# Substitutions in a minibinder against a Weissella acetyltransferase

The binder covered a leucine-rich surface of a GNAT-family acetyltransferase from Weissella, spanning the N-terminus, a largely polar loop and a patch containing tryptophan and phenylalanine. All structures and binding outcomes described here were computed rather than measured.

Target sequence: MLTYKIDDEIYLSLPRPEIDSTALFKLINDSRNELIPWLPWVLKIKSIADERETLKRNTHSLDTTHSLNLVIWYKNEIVGSISLKNWDKNNKKIEIGYWLGTEFTGKGIMLRSLKGVCDLAFNKFEVHKIEIYVASDNHASNQIPKNTGFYLEAKLRDHALLFNRFHDENLWSLLDHEWRNQ

Starting binder sequence: VTVAQLKKRARALIAQAAELKSLPGYKLKMRLEVTLDEVKALDEDDEEAKEEYAKKIDYYAKRLKEIQEEEAAS

Modelled complex:
């Protein structure tokens, strides 16, 4: 299994659709009430087969050239996902998205995972700017970029349409020289 | 096709992909490394599986060339 080590407890892996779909679906299903308000795609994942197909699409399809989706492991358990997306080669920008199973919150897992993915993006892909969009009302998710040293660049009015309601989003950003000066 | 031939092809593509600097290039390198590991586990007598991996490697070789051209055009 190809992995990217963060520390002694945390590593990231490329998804294995046939193997990882069961654990990921269980995690999604156990966390559904906490994830759905912010992540509409959760509604589409109703079975292990749905998750398997999502993983296959994200891992095998090379027409998704703008994204890399990684599984987060904590103490050898699958606990969530962190993704690079919307890679913009011309402007040297990339977006990061993430989710964590509810049971695994409050352990510093996502903070450490985000730091590792920032290092990957800035050093491997020659990215200048990382962007994270978080619903303004998702207070837990906003703490992750804040505590990683991201700059709160903007509050974007009515930036997301979730369940027929418009929501403000916070745009967090980090520049390569800010990362290197930490 | 033999397992040895499949491994040799995959290793050659990994070496080329390692020089890529784009997200698609990194993603392709990771998938080739997984493919090499899977090929190492193939039974030499499983002709159907060997043919499936040969097709997968052919597809990745085409994608490698496309990504190399895209990076060179930048």
């Amino acid at each position: 299994m190809l992995t990217y080590k963060i520390d002694d407890e945390i590593y990231l892996s490329l998804p294995r659709p046939e193997i990882d779909s069961t654990a990921l679906f269980k995690l999604i299903n156990d966390s559904r009430n906490e994830l759905i308000p912010w992540l509409p795609w959760v509604l589409k994942i109703k079975s292990i087969a749905d998750e398997r197909e999502t993983l296959k699409r994200n891992t095998h399809s090379l027409d998704t050239t703008h994204s890399l989706n990684l599984v987060i492991w904590y103490k050898n358990e699958i606990v969530g996902s962190i993704s690079l997306k919307n890679w913009d080669k011309n402007n040297k920008k990339i977006e990061i998205g993430y989710w964590l199973g509810t049971e695994f919150t409050g352990k510093g897992i996502m903070l450490r995972s985000l730091k590792g993915v920032c290092d990957l993006a800035f050093n491997k892909f020659e990215v200048h700017k990382i962007e994270i969009y978080v619903a303004s009302d998702n207070h837990a998710s906003n703490q992750i970029p804040k505590n990683t040293g991201f700059y709160l660049e903007a509050k974007l009015r009515d930036h997301a349409l979730l369940f027929n309601r418009f929501h403000d989003e916070n745009l967090w950003s980090l520049l390569d020289h800010e990362w290197r000066n930490q | 096709v033999t397992v040895a031939q499949l491994k040799k092809r995959a290793r050659a593509l990994i070496a080329q992909a390692a020089e890529l600097k784009s997200l698609p290039g990194y993603k392709l390198k990771m998938r080739l490394e997984v493919t090499l590991d899977e090929v190492k586990a193939l039974d030499e007598d499983d002709e159907e599986a060997k043919e499936e991996y040969a097709k997968k490697i052919d597809y990745y070789a085409k994608r490698l060339k496309e990504i190399q051209e895209e990076e060179a055009a930048s």

The 74-residue binder made contact mainly through helix 2, supported by the preceding loop and helix 3. Each variant was built from and compared with the working design, the best sequence up to that point.

## L23I/Y26E

With L23I/Y26E, predicted binding moved downward. In helix 2, binder L23 had rested against target H66, S67, L68, W87 and F125, and binder Y26 against target L68, L120, K124 and F125. The variant could not be placed reliably, though a carboxylate would plausibly suit these mostly nonpolar surroundings poorly.

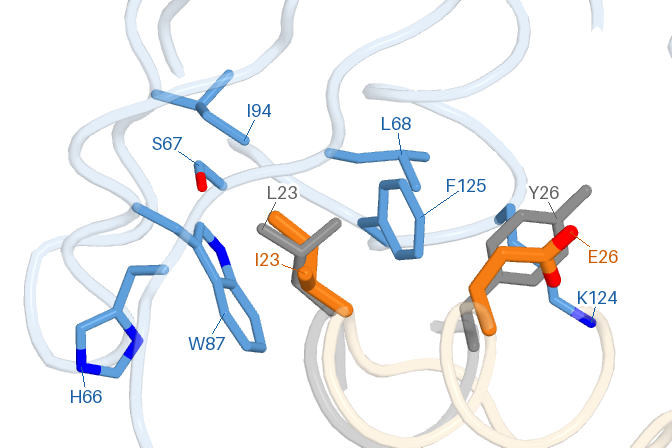
L23I/Y26E near target L68, W87 and F125, with old side chains gray, new ones orange and target residues blue. Throughout, dashed lines are the polar contacts of just the one model drawn; the discussion ignores those that don't recur across predictions.

## K21L/L23Q

K21L/L23Q greatly weakened predicted binding. It removed the charge that paired binder loop residue K21 with target E126 and put a polar amide at hydrophobic position 23. Either could have contributed, and the new contacts were uncertain.

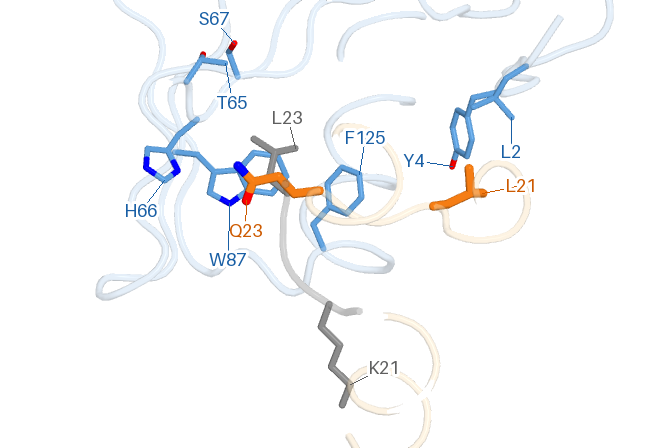
K21L/L23Q with target H66, W87 and F125.

## Y26F/S74Q

Here Y26F/S74Q lowered predicted binding. Binder position 26 lost its hydroxyl, while the C-terminal serine, which had hydrogen-bonded to target K89, gave way to a longer amide. No dependable binding geometry emerged, and the two effects were inseparable.

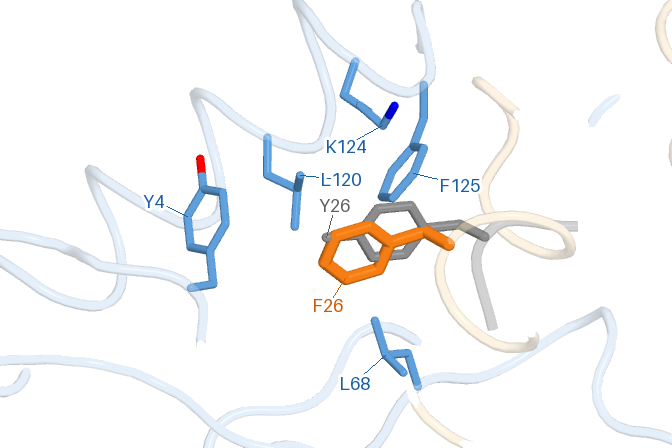
Y26F with target L68, L120, K124 and F125.

## M30R/R63V

For M30R/R63V, computed binding was lower. Binder M30 in helix 2 had touched target L2, L14 and L68, while binder R63 in helix 3 lay against target L62. A charge among leucines may have been costly, but the variant's placement was unresolved.

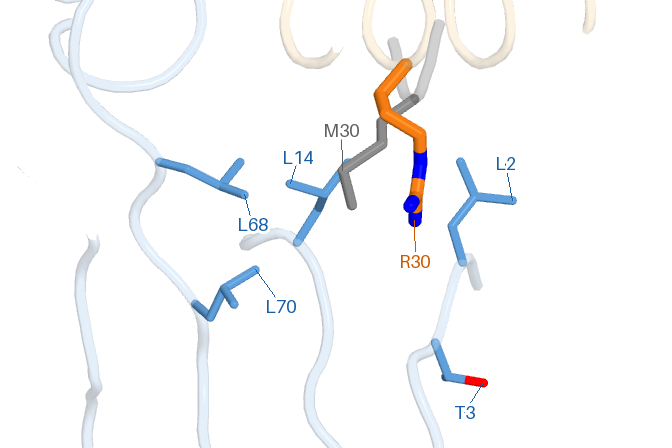
M30R with target L2, L14, L68 and L70.

## K21Q/E33R

K21Q/E33R reduced predicted target engagement. It removed the lysine that paired with target E126 and reversed a helix 2 charge beside target L2. The model was too uncertain to explain the loss, and the starting sequence remained the working design.

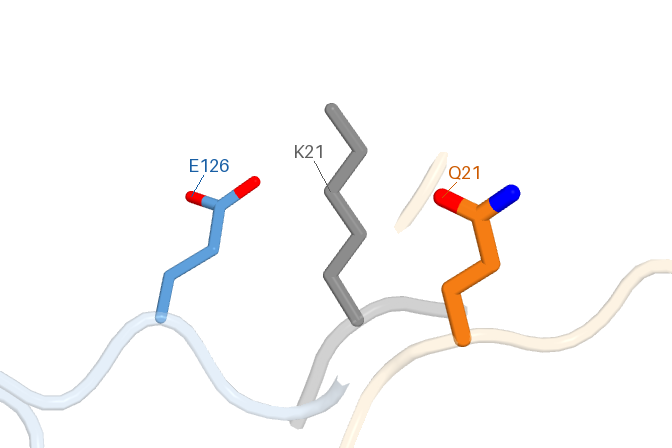
K21Q with target E126.

## K29Y/R31Q

With K29Y/R31Q, predicted binding moved upward. In helix 2, binder K29 had lacked a consistent partner, whereas tyrosine reached target L2. Binder Q31 kept the arginine's hydrogen bond to the target T59 backbone but gave up its packing on target T59, H60 and L62. The backbones of binder A18 and L20 also gained hydrogen bonds to target K124.

Covering a leucine with an aromatic ring may have helped, although neither substitution was tested alone. Both were carried forward.

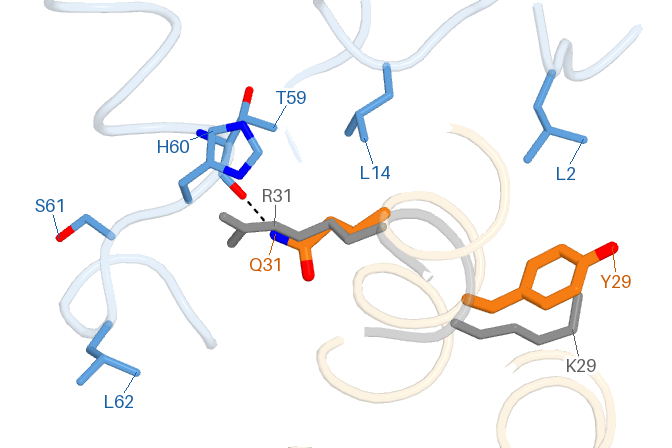
K29Y/R31Q with target L2, T59, H60 and L62.

## L23P/K27A

L23P/K27A weakened predicted binding. Binder K27 in helix 2 had hydrogen-bonded to the backbones of target N58, T64 and S67 and to the T64 side chain, whereas alanine merely touched target L62. Binder P23 retained target W87, I94 and F125 but lost H66, S67 and L68. Losing an ammonium group suited to backbone carbonyls was a plausible cause.

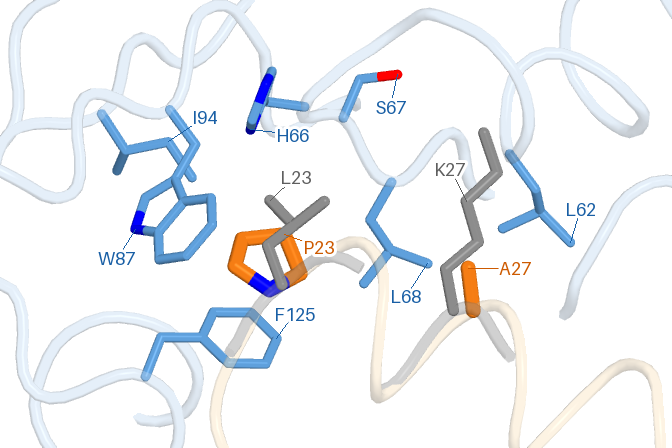
L23P/K27A with target L62, S67, W87 and F125.

## K21I/K27R

Here K21I/K27R lowered modelled binding. Binder R27 touched target L62 and formed a salt bridge with target D63, but lost the lysine's hydrogen bonds. Binder I21 traded the bridge to target E126 for contact with target K124, which lost its two bonds to the binder backbone. Positive charge alone may not suffice at position 27, although K21I confounded the comparison.

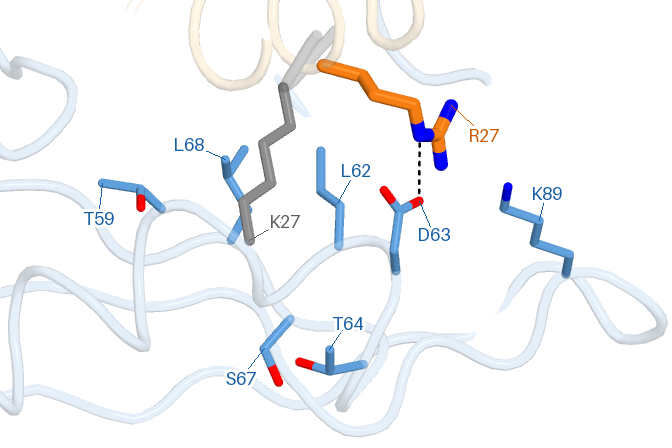
K27R with target L62, D63, T64 and S67.

## K21N

For K21N, predicted binding was about steady. Asparagine only grazed target K124, F125 and E126, suggesting that the lost salt bridge contributed little. The working design kept its lysine.

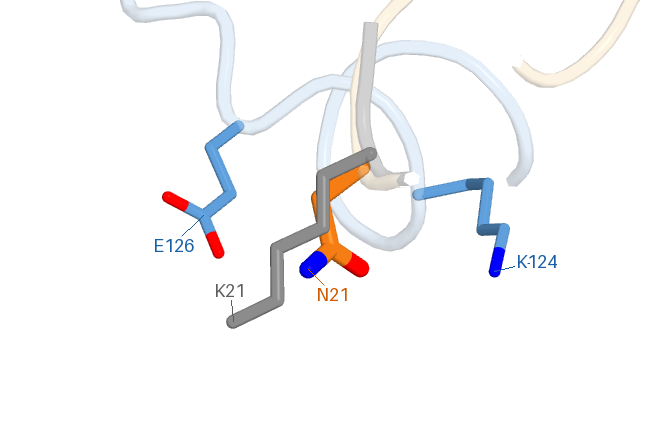
K21N with target K124 and E126.

## E33G

E33G improved predicted target engagement. Glutamate had lain against target L2, which glycine scarcely reached. Binder Q31 gained contact with target L14, and binder V34 with target L14 and R16, while binder M30 left target L2. Removing a charge from beside a leucine may have let the helix settle more favorably. E33G joined the working design.

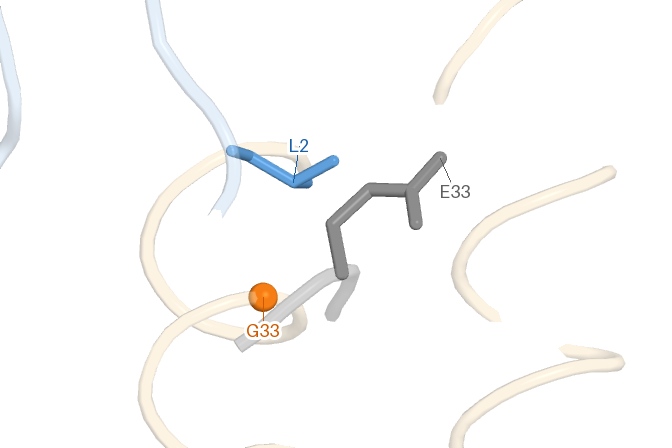
E33G with target L2.

## Y26L

With Y26L, computed binding went down. Leucine preserved contact with target L68, L120 and F125 but lost target K124. This single substitution suggested that the tyrosine's shape and reach mattered beyond its hydrophobicity.

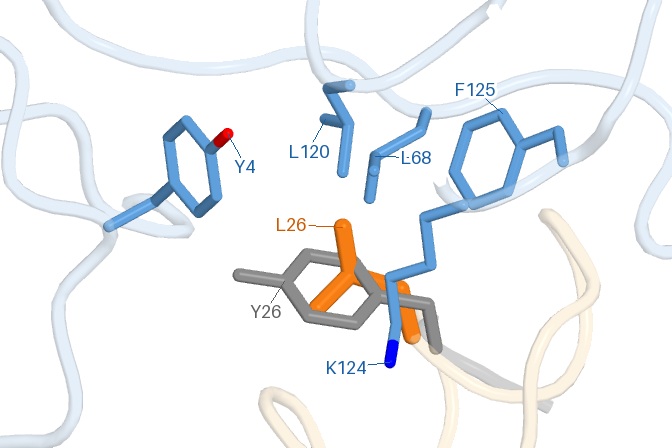
Y26L with target L68, L120, K124 and F125.

## S22Y/Q31I

S22Y/Q31I strengthened predicted binding. In the binder loop, S22 had touched only target W87, whereas tyrosine also covered target F125 and E126. Binder I31 gave up the hydrogen bond to target T59, kept target L14 and added target L62, a natural setting for an aliphatic side chain. Binder K27 also gained a bond to the target S61 backbone. Both substitutions were carried forward, their separate contributions unresolved.

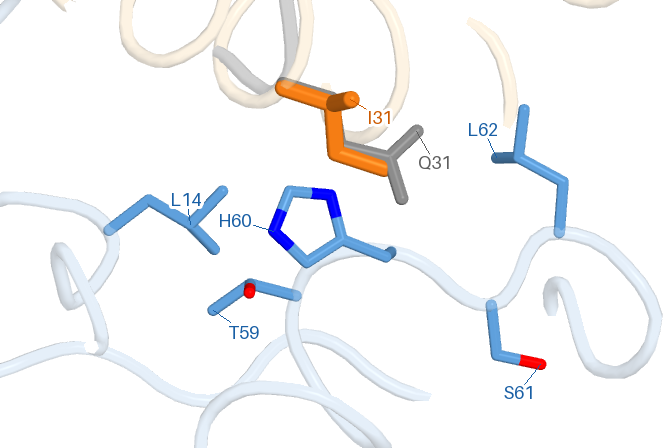
Q31I with target L14, T59 and L62.

## K21H/L23K

Here K21H/L23K sharply lowered predicted binding. Binder H21 replaced the salt bridge to target E126 with a hydrogen bond. Binder K23 kept target W87 and F125 but lost H66, S67 and L68. Since K21N had been tolerated, the likelier cause was a charge in the hydrophobic site, echoing the large loss with K21L/L23Q.

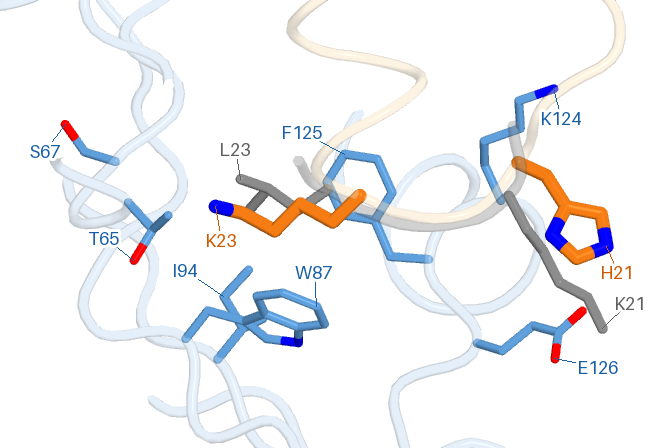
K21H/L23K with target W87, F125 and E126.

## Y22S/D37E

For Y22S/D37E, expected binding was roughly steady. Binder S22 retained only target W87. In helix 2, binder E37 kept the aspartate's hydrogen bond to the target M1 backbone, packed against that residue and added a salt bridge to target R16. Gains and losses may have cancelled, or both may have been small. Neither substitution was kept.

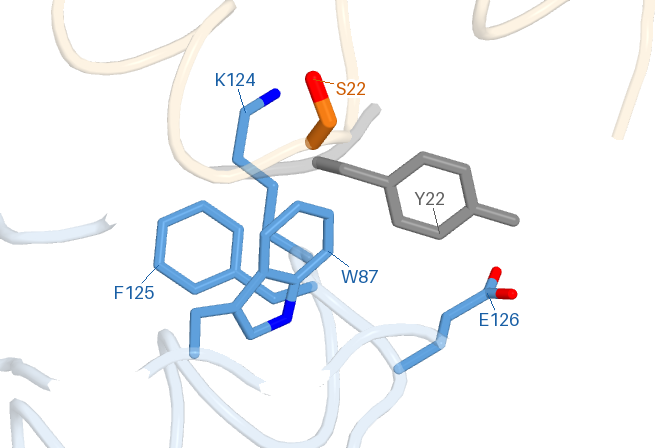
Y22S with target W87, F125 and E126.

## G33F

G33F gave predicted engagement comparable to the working design. Phenylalanine restored packing against target L2, while binder V34 lost target L14 and binder D37 lost its bond to target M1. Tolerance of so large a residue suggested that E33G had helped by removing charge rather than bulk. Glycine was retained.

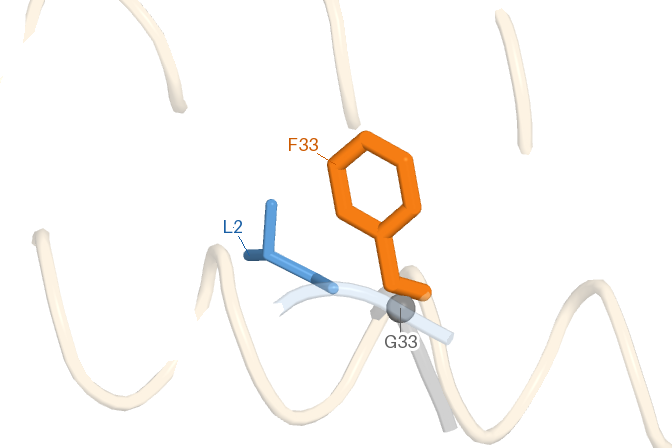
G33F with target L2.

## V34A

With V34A, predicted binding showed no clear movement. The smaller helix 2 side chain kept target R16 but no longer reached target L14, a contact that appeared dispensable. Valine stayed in the working design.

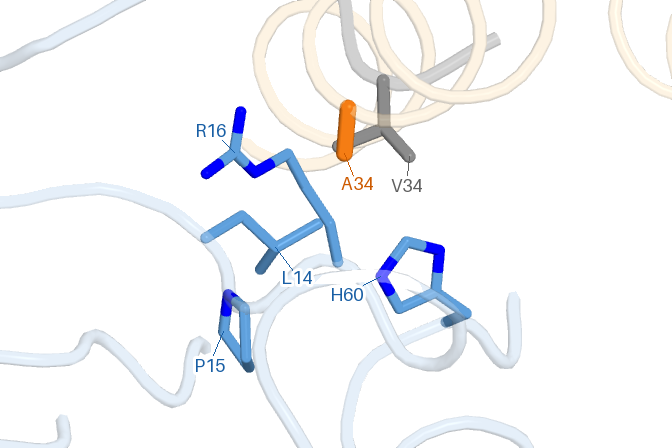
V34A with target L14 and R16.

## P24R/K56S

P24R/K56S weakened modelled binding. Near the start of helix 2, binder P24 had fitted against target T65 and W87. Arginine kept the latter and hydrogen-bonded to the target L62 backbone, while binder K27 lost its bond to the target T64 backbone. Binder position 56 in helix 3 made no lasting contact in either form, so the proline replacement was the more likely cause.

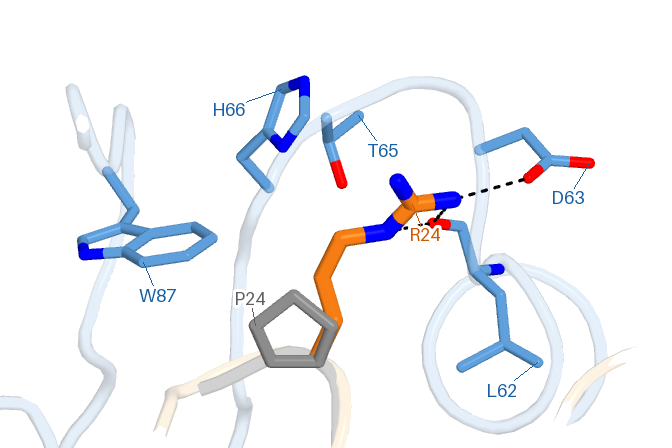
P24R with target L62, T65 and W87.

## Y22S/L23P

Here Y22S/L23P kept predicted binding about level. Binder S22 again touched only target W87. Binder P23 lost target H66, S67 and L68, retained W87 and F125, and added I94. Proline is nonpolar and often fits at the start of a helix, which may explain this tolerance and pointed to K27A as the liability in L23P/K27A. The variant was not adopted.

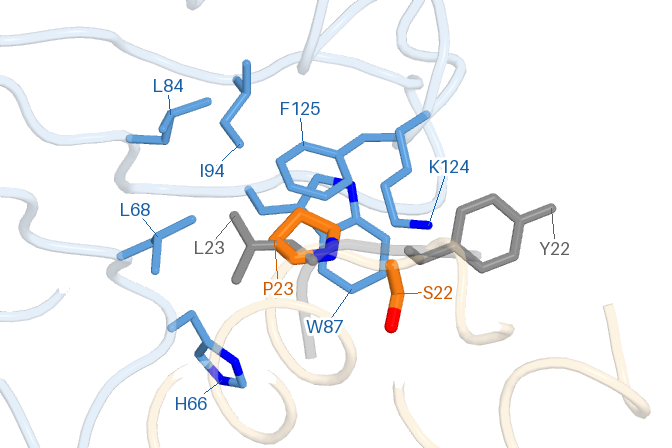
Y22S/L23P with target W87, I94 and F125.

## The final design

The best design carried S22Y/K29Y/R31I/E33G. Its predicted binding was far better than that of the start, and its interface was modelled with confidence.

Final binder sequence: VTVAQLKKRARALIAQAAELKYLPGYKLYMILGVTLDEVKALDEDDEEAKEEYAKKIDYYAKRLKEIQEEEAAS

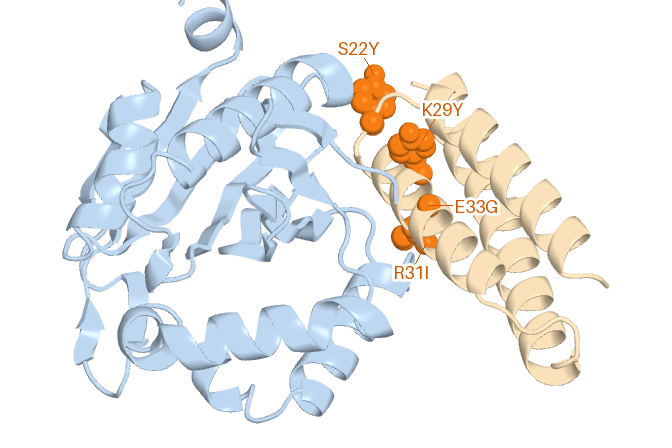
The final complex, with the target pale blue, the binder pale orange and side chains differing from the start as orange spheres.

## What this target wants from a binder

The predictions favored a hydrophobic helix face with a polar anchor. Binder position 23 suited a nonpolar residue against target W87 and F125, position 26 a tyrosine reaching target K124, and position 27 a lysine bonding to the backbones of target S61, T64 and S67. Paired substitutions gave weaker support for keeping binder P24 and M30.

Around this core, the favored design covered target L2, L14 and L62 with an aromatic residue at binder position 29 and an aliphatic one at 31, and left position 33 uncharged. Binder positions 21, 22, 34 and 37 allowed some variation.

The predictions argued against polar or charged side chains at binder position 23, replacement of Y26 or K27, and charges facing the target's leucines from positions 30 and 33.